# Side-chain replacements in a minibinder against MPT70

An aspartate sits directly after another aspartate in a loop of the immunogenic protein MPT70, forming a spot of negative charge beside a stretch of nonpolar surface. This part of MPT70 is the target of a helical minibinder of 84 residues. All structures and binding outcomes described here come from computation, not from measurement.

Target sequence: MPDIVDTAVAAGSFKTLVAAVKAADLVDTLKGAGPFTVFAPTDAAFAQFPAAVIQDLLKPENKGKLQGILTYHVVPGKVLAADVVKLKAAKSVQGQNLKIDTTDGVKVDDANVVKTDIQCSNGVIHVIDAVMLPK

Starting binder sequence: QKEEKKRKEKEAREKKNKELFEKGAKMLKRFAERKDDGSMEYFFEIIAEILAKRGNVEYLKKFEKQFKKYKKKKKKKKKKKKKQ

The two are predicted to dock like this:
């Protein structure tokens, strides 16, 4: 069973996320034992941002900021969709809480969860339709 | 010709800065319409830093004006909700 990083690569719809993880030096972290829950924005979600923002964040001088954004999308532990819907908040690896809203589908902050429970050897991926930002 | 190349490079730079401002303003509006209080400020800081690093004072001032406008609008919405 592939890990979170290999799963994201193989899916083909997370190219920007994978590039960002590489630029942030988080590949080895996300291939680690975990378990991790990753709320993964699609390439379409990243495309809502100006290209210049993504290009600038990928520069080495912004690695710390990029790490903060990426780790905000990561929750420690294996939090399946059945568990997510019972929560009002989940603490990210970045340290701030993700807000969970189940009144109309499942939202994490303002991002819709569009696919759940992609099983990986070291965790689980939930797909979201927007990039979340720390507060 | 050197002057023609220089002019084309300036025009390309201005086009990129305009696109950053226009798309940035759209995303700022998205975050301004959210219930949370911090994501709009976080996004503003990202764009403002890029514009400042590029020395783009005109677009930075315009973007700051947009941010202040949405901050006012968000403050008014909070007052309305509390009264209801």
């Amino acid at each position: 069973m592939p890990d979170i990083v290999d799963t994201a690569v193989a899916a083909g719809s997370f190219k920007t996320l994978v590039a960002a993880v590489k630029a942030a030096d988080l590949v080895d972290t996300l291939k680690g034992a975990g378990p991790f829950t990753v709320f993964a924005p699609t390439d379409a979600a990243f495309a809502q941002f100006p290209a210049a923002v993504i290009q600038d964040l990928l520069k080495p001088e912004n690695k710390g900021k990029l790490q903060g954004i990426l780790t905000y999308h990561v929750v420690p532990g294996k939090v399946l969709a059945a568990d997510v819907v019972k929560l009002k908040a989940a603490k990210s690896v970045q340290g701030q809480n993700l807000k969970i809203d189940t009144t109309d589908g499942v939202k994490v902050d303002d991002a819709n969860v569009v696919k759940t429970d992609i099983q990986c050897s070291n965790g689980v991926i939930h797909v979201i339709d927007a990039v979340m930002l720390p507060k | 010709q050197k002057e023609e190349k220089k002019r084309k490079e300036k025009e390309a730079r201005e086009k990129k800065n305009k696109e950053l401002f226009e798309k940035g303003a759209k995303m700022l509006k998205r975050f301004a319409e959210r219930k949370d209080d911090g994501s709009m400020e976080y996004f503003f800081e990202i764009i403002a830093e890029i514009l400042a690093k590029r020395g783009n004072v005109e677009y930075l001032k315009k973007f700051e004006k947009q941010f202040k406008k949405y901050k006012k609008k968000k403050k008014k919405k909070k007052k309305k909700k509390k009264k209801q």

In the starting model, the binder's first helix lays L20 and K23 against target P50, M27 against Q48 and F49, and F31 against L133. Binder R30 and R34 both form salt bridges with that aspartate, target D110. From the second helix, Y42, F43, I47 and I50 cover a surface that includes target F49, V53, I69 and L133.

Each mutant is made from the current lead, meaning the best design so far, and is compared with it.

## M27Q, K53S and R54W

The combination of M27Q, K53S and R54W is predicted to be strongly deleterious. In the starting design, binder M27 rests on target Q48 and F49, K53 pairs with target E61, and R54 grazes target A52. The mutant cannot be placed reliably on the target. Lost nonpolar contact, a lost salt bridge or the bulk of tryptophan could each contribute.

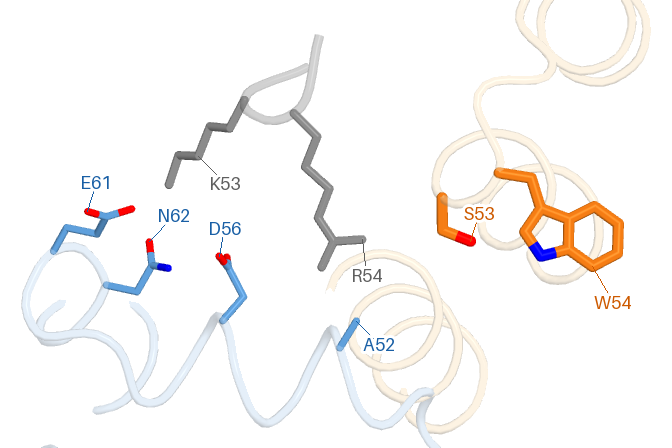
R54W and K53S are laid onto the earlier design's pose near target A52, D56, E61 and N62, with old side chains gray, new ones orange and target residues blue. The close-ups each come from a single predicted structure, whose polar contacts are dashed; a bond that most other predictions lack is treated as absent in the text.

## Y42L

Y42L comes out behind in the prediction. The tyrosine, on the binder's second helix, spans target I69, L133 and P134, while the leucine mutant's position is uncertain. Leucine is hydrophobic but shorter, so it probably cannot cover the same surface as a broad ring.

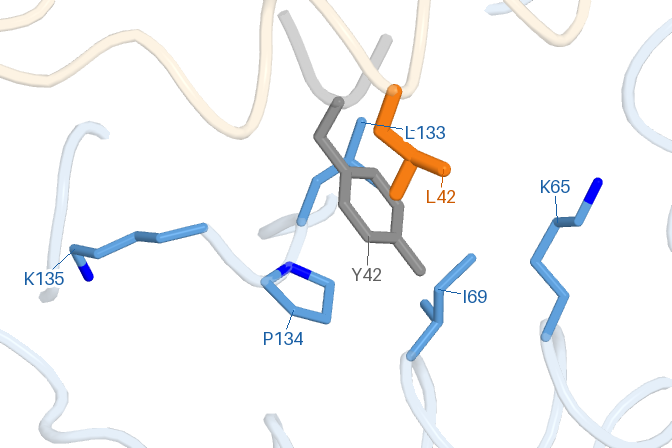
Y42L is shown with target K65, I69, L133, P134 and K135.

## L20I

The replacement L20I is predicted to be harmful. Binder L20 leans on target P50 from the first helix, and the mutant yields no dependable arrangement to compare. Isoleucine has the same size but branches closer to the backbone, which may suit either the helix or the contact less well.

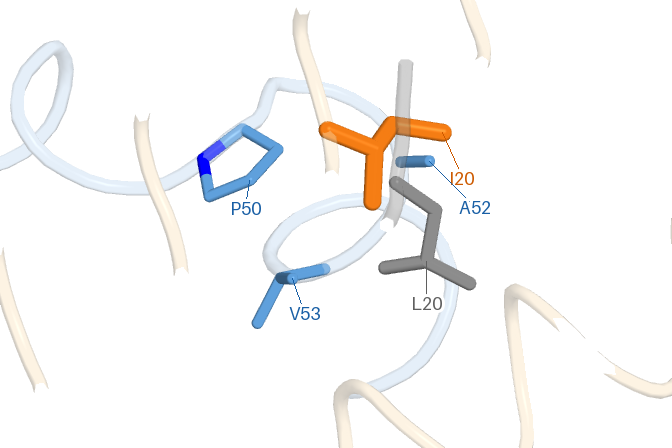
L20I appears beside target P50, A52 and V53.

## S39P

With S39P, the modelled interaction gets stronger. The serine, in the loop before the binder's second helix, only brushes target L133, P134 and K135. Proline settles against L133, and binder I46 gains a contact with target V53. The ring offers nonpolar surface and restricts the backbone, so it may both fit the leucine and steady the loop. This mutant becomes the current lead.

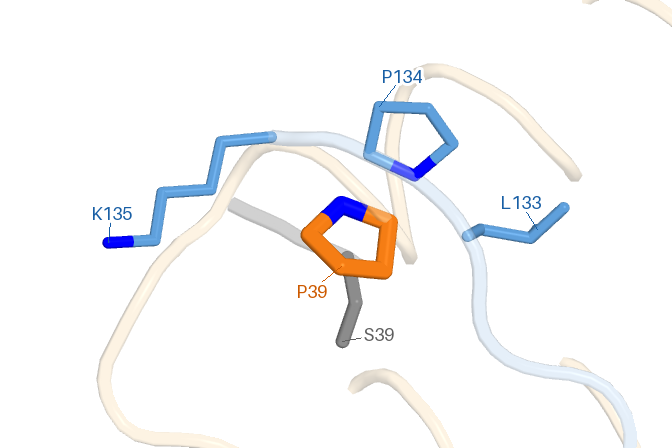
S39P is shown with target L133, P134 and K135.

## F31I

F31I is predicted to be deleterious. Phenylalanine reaches from the first helix to target L133, whereas isoleucine makes no lasting contact with the target. The salt bridge between binder R34 and target D109 also disappears. Hydrophobic character alone seems insufficient here without the reach of the ring.

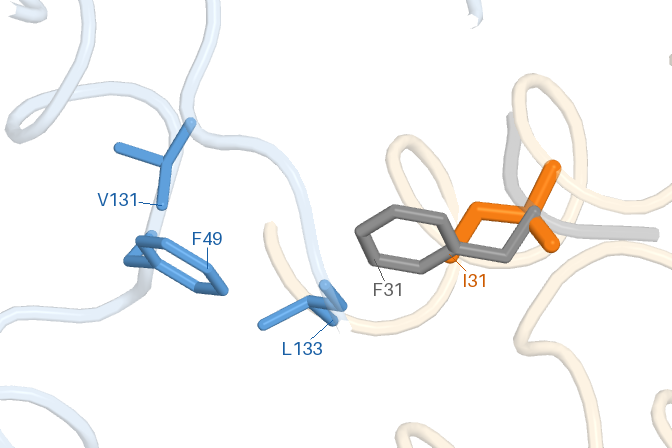
F31I appears with target F49, V131 and L133.

## L20R

The L20R mutant falls far behind in the prediction. It gives up the leucine that touches target P50, and no trustworthy model of the complex emerges. A charged side chain is probably a poor partner for this nonpolar spot. Since isoleucine also loses, leucine's shape appears to matter as well.

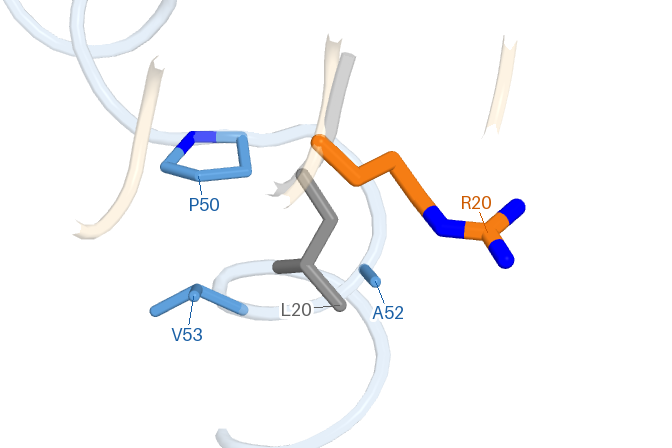
L20R is laid onto the earlier design's pose near target P50, A52 and V53.

## R30D

R30D is predicted to be very harmful. From the first helix, R30 forms a salt bridge with target D110 and a hydrogen bond to the backbone of target V131. The mutant's placement is unresolved, but aspartate cannot offer either interaction, and it would likely bring negative charge toward an acidic loop.

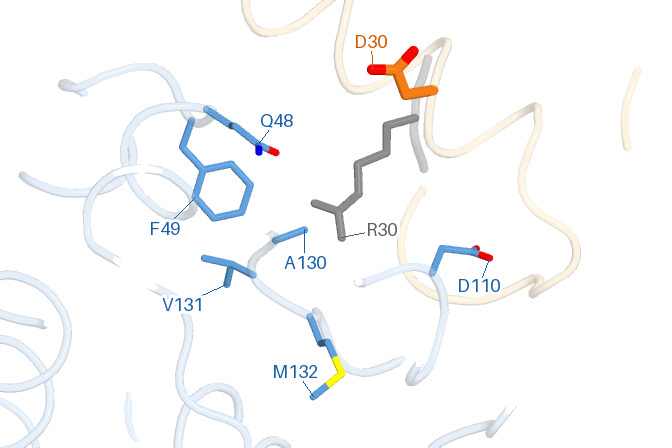
R30D is shown with target residues including F49, D110 and V131.

## A25V

A25V is predicted to be beneficial. Neither alanine nor valine at this first-helix position keeps contact with the target, so the contacts do not explain the gain. An effect on the binder's own packing is possible. The current lead now carries S39P and A25V.

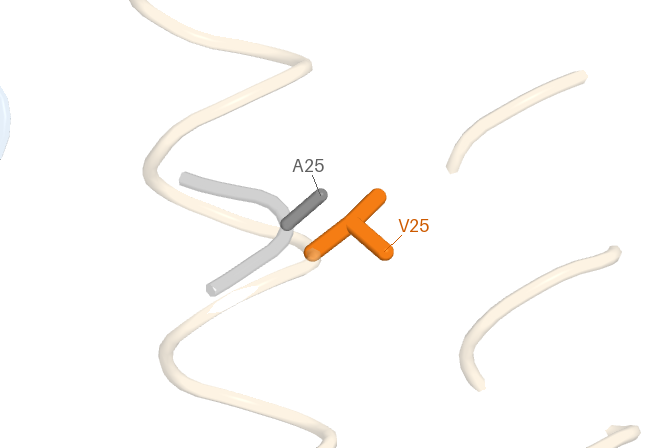
A25V is shown with no target residue close enough to be drawn.

## M27V, R34E and Y59K

Together, M27V, R34E and Y59K make the modelled interaction much weaker. In the current lead, M27 lies against target Q48 and F49, loop residue R34 pairs with target D109 and D110, and Y59 in the third helix has no steady partner on the target. The mutant finds no convincing fit. Glutamate facing the aspartates is a plausible cause, although the three replacements cannot be judged separately here.

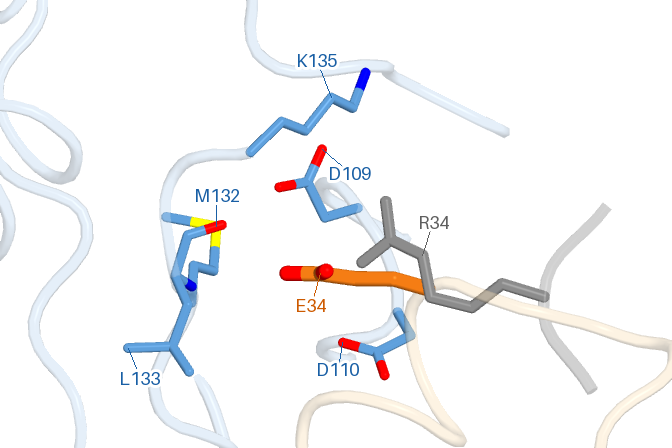
R34E is laid onto the earlier design's pose near target D109, D110, L133 and K135.

## G38S, Y42M and I50L

The mutant carrying G38S, Y42M and I50L is predicted to be highly deleterious. Beforehand, loop residue G38 skims target K135, Y42 covers target I69 and L133 through K135, and I50 meets target A52, V53 and D56. The new contacts cannot be read with confidence. Removing the aromatic ring echoes Y42L, but lost glycine flexibility or altered branching at position 50 could also matter.

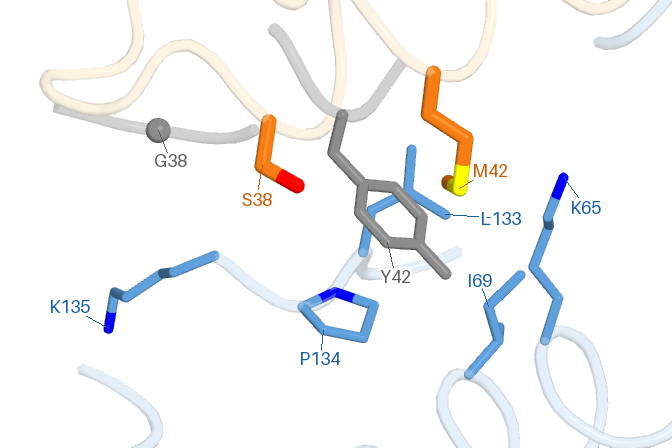
Y42M and G38S appear with target K65, I69, L133, P134 and K135.

## R34N

R34N comes out far behind in the prediction. Asparagine still touches target D110 and hydrogen-bonds to it, but arginine's salt bridges to D109 and D110 are gone. Binder R30 also loses its salt bridge to D110, and P39 shifts from target L133 to K135. New contacts, such as binder F31 with target F49, evidently do not compensate. The acidic loop seems to need a long, positive partner.

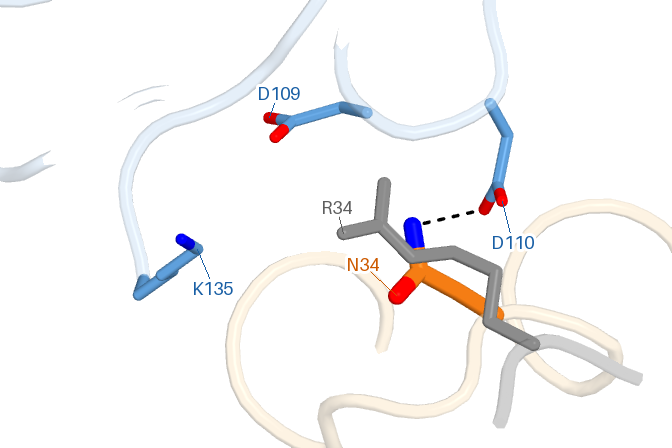
R34N is shown with target D109, D110 and K135.

## M27V, E45K and K82A

Combining M27V, E45K and K82A is predicted to be helpful. Valine keeps methionine's contact with target F49 but lets go of Q48, while binder positions 45 and 82 have no steady target contact before or after. Elsewhere, binder R30 regains its hydrogen bond to the V131 backbone, F31 reaches target F49, and D36 forms a salt bridge with target K99, although K53 loses one with target D56.

A smaller residue at 27 may let its neighbours settle closer, but no single replacement can take the credit. The result does suggest that M27V was not the main problem alongside R34E and Y59K. All three new replacements join the current lead.

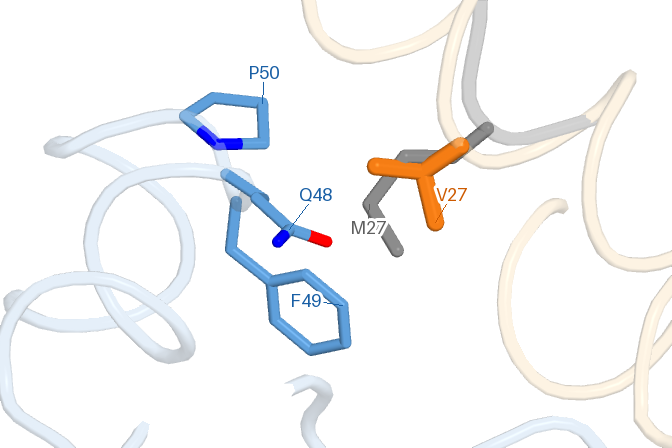
M27V appears beside target Q48, F49 and P50.

## Q1H

With Q1H, the modelled interaction gets weaker. The binder's first residue has no persistent target contact in either form. Farther along, binder D36 and P39 move from target K99 and L133, respectively, to K135, and L20 loses touch with target A52. The contacts do not reveal how a terminal replacement would cause this.

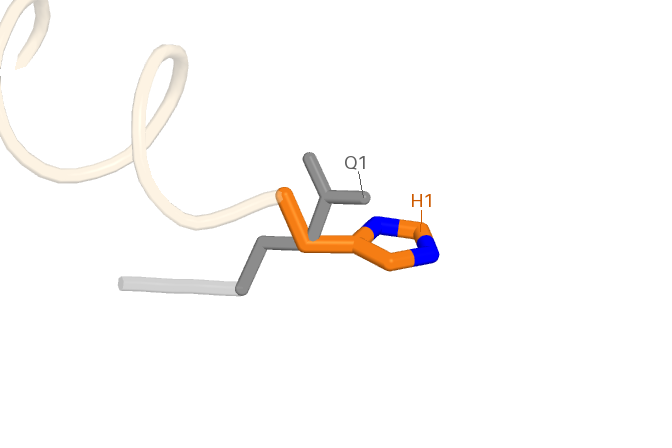
Q1H is shown with no target residue near enough to draw.

## R34N in the updated lead

R34N, now made alongside V27, K45 and A82, is predicted to be strongly deleterious. It again removes the arginine that pairs with target D109 and D110, and this time the model settles on no reliable complex. A large loss in two backgrounds supports the inference that this loop needs arginine's charge, reach or both.

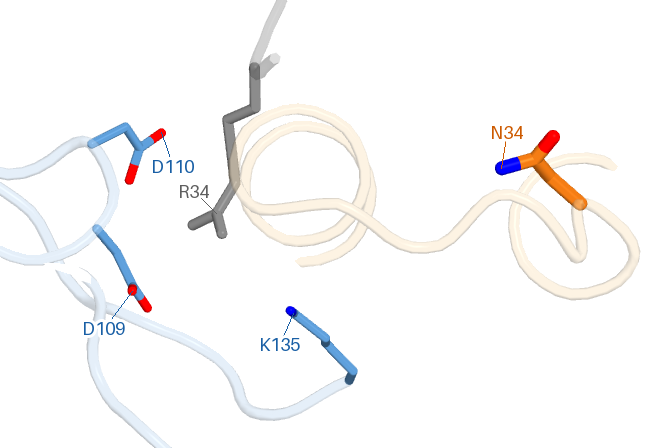
R34N is laid onto the earlier design's pose beside target D109, D110 and K135.

## I46L

I46L is predicted to be neutral. Isoleucine on the second helix touches target V53 and K65, while leucine retains only K65. Binder K53 recovers its salt bridge with target D56 as D36 loses its pairing with target K99. These shifts may roughly cancel, and the current lead keeps I46.

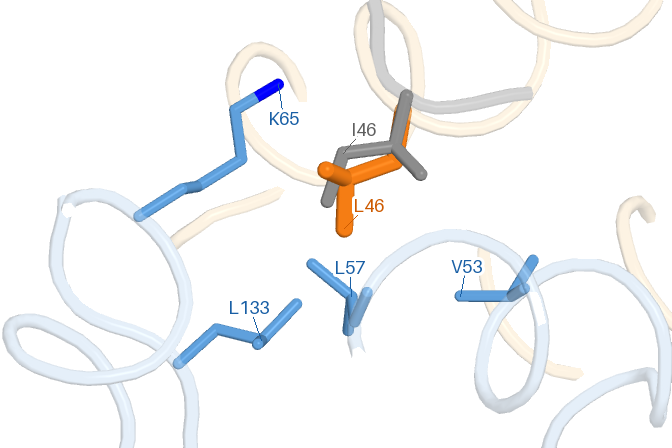
I46L appears with target V53, L57, K65 and L133.

## K79A

K79A comes out about level in the prediction. Neither lysine nor alanine at this third-helix position engages the target, which fits the lack of effect. The replacement is not carried forward.

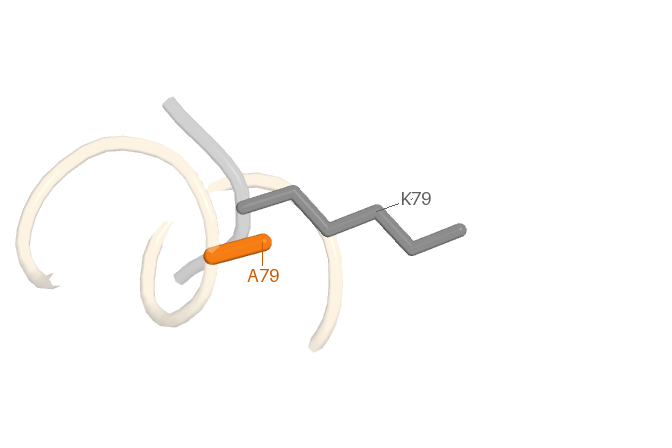
K79A is shown without target residues, as none lies close enough.

## R34N, D36M and I46L

The combination of R34N, D36M and I46L is predicted to be very harmful. In the current lead, R34 pairs with target D109 and D110, D36 pairs with target K99, and I46 touches target V53 and K65. Where the mutant would sit is unclear. R34N could account for the loss, since alone it is very costly while I46L is neutral. The effect of D36M remains unknown.

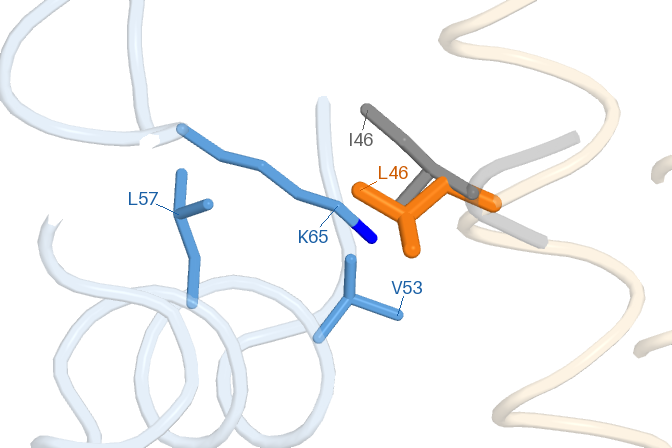
I46L is shown beside target V53, L57 and K65.

## The resulting design

The best design overall carries A25V, M27V, S39P, E45K and K82A. It comes out far ahead of the starting binder in the prediction, and its interface is modelled with confidence.

Final binder sequence: QKEEKKRKEKEAREKKNKELFEKGVKVLKRFAERKDDGPMEYFFKIIAEILAKRGNVEYLKKFEKQFKKYKKKKKKKKKKKAKQ

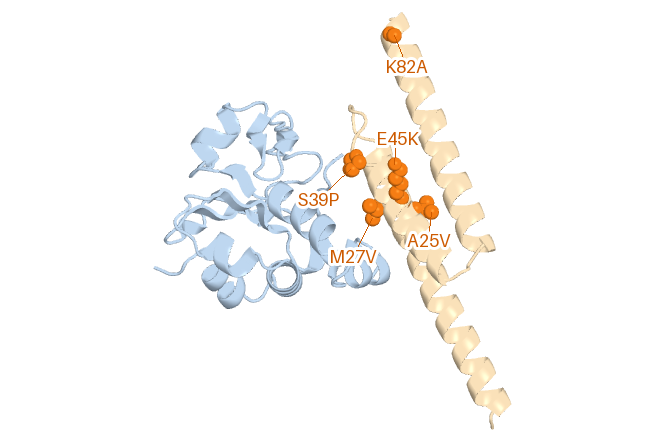
The whole final complex is shown with the target pale blue, the binder pale orange and side chains that differ from the start as orange spheres.

## What MPT70 wants from a binder

The predictions favor long, positive side chains facing the target's acidic loop. Binder R34 pairs with target D109 and D110, while R30 engages D110 and the V131 backbone. Every mutant that replaces either arginine, with an acidic residue or a neutral one, falls far behind.

On the nonpolar surface, they favor reach and shape. Aromatic F31 and Y42 meet target L133, joined by F43 and by a proline at 39 that does better than serine. Leucine at 20 suits target P50 better than isoleucine or arginine, and a compact valine at 27 is enough to touch target F49. Binder I46, I47 and I50 cover target V53, with leucine tolerated at 46. Salt bridges from binder D36 to target K99 and from E49 to target K65 add to the modelled interface, though neither binder residue is tested alone.

The predictions argue against trading the aromatic rings at 31 and 42 for aliphatic side chains, putting arginine beside target P50 and, most consistently, removing the positive charges that face target D109 and D110.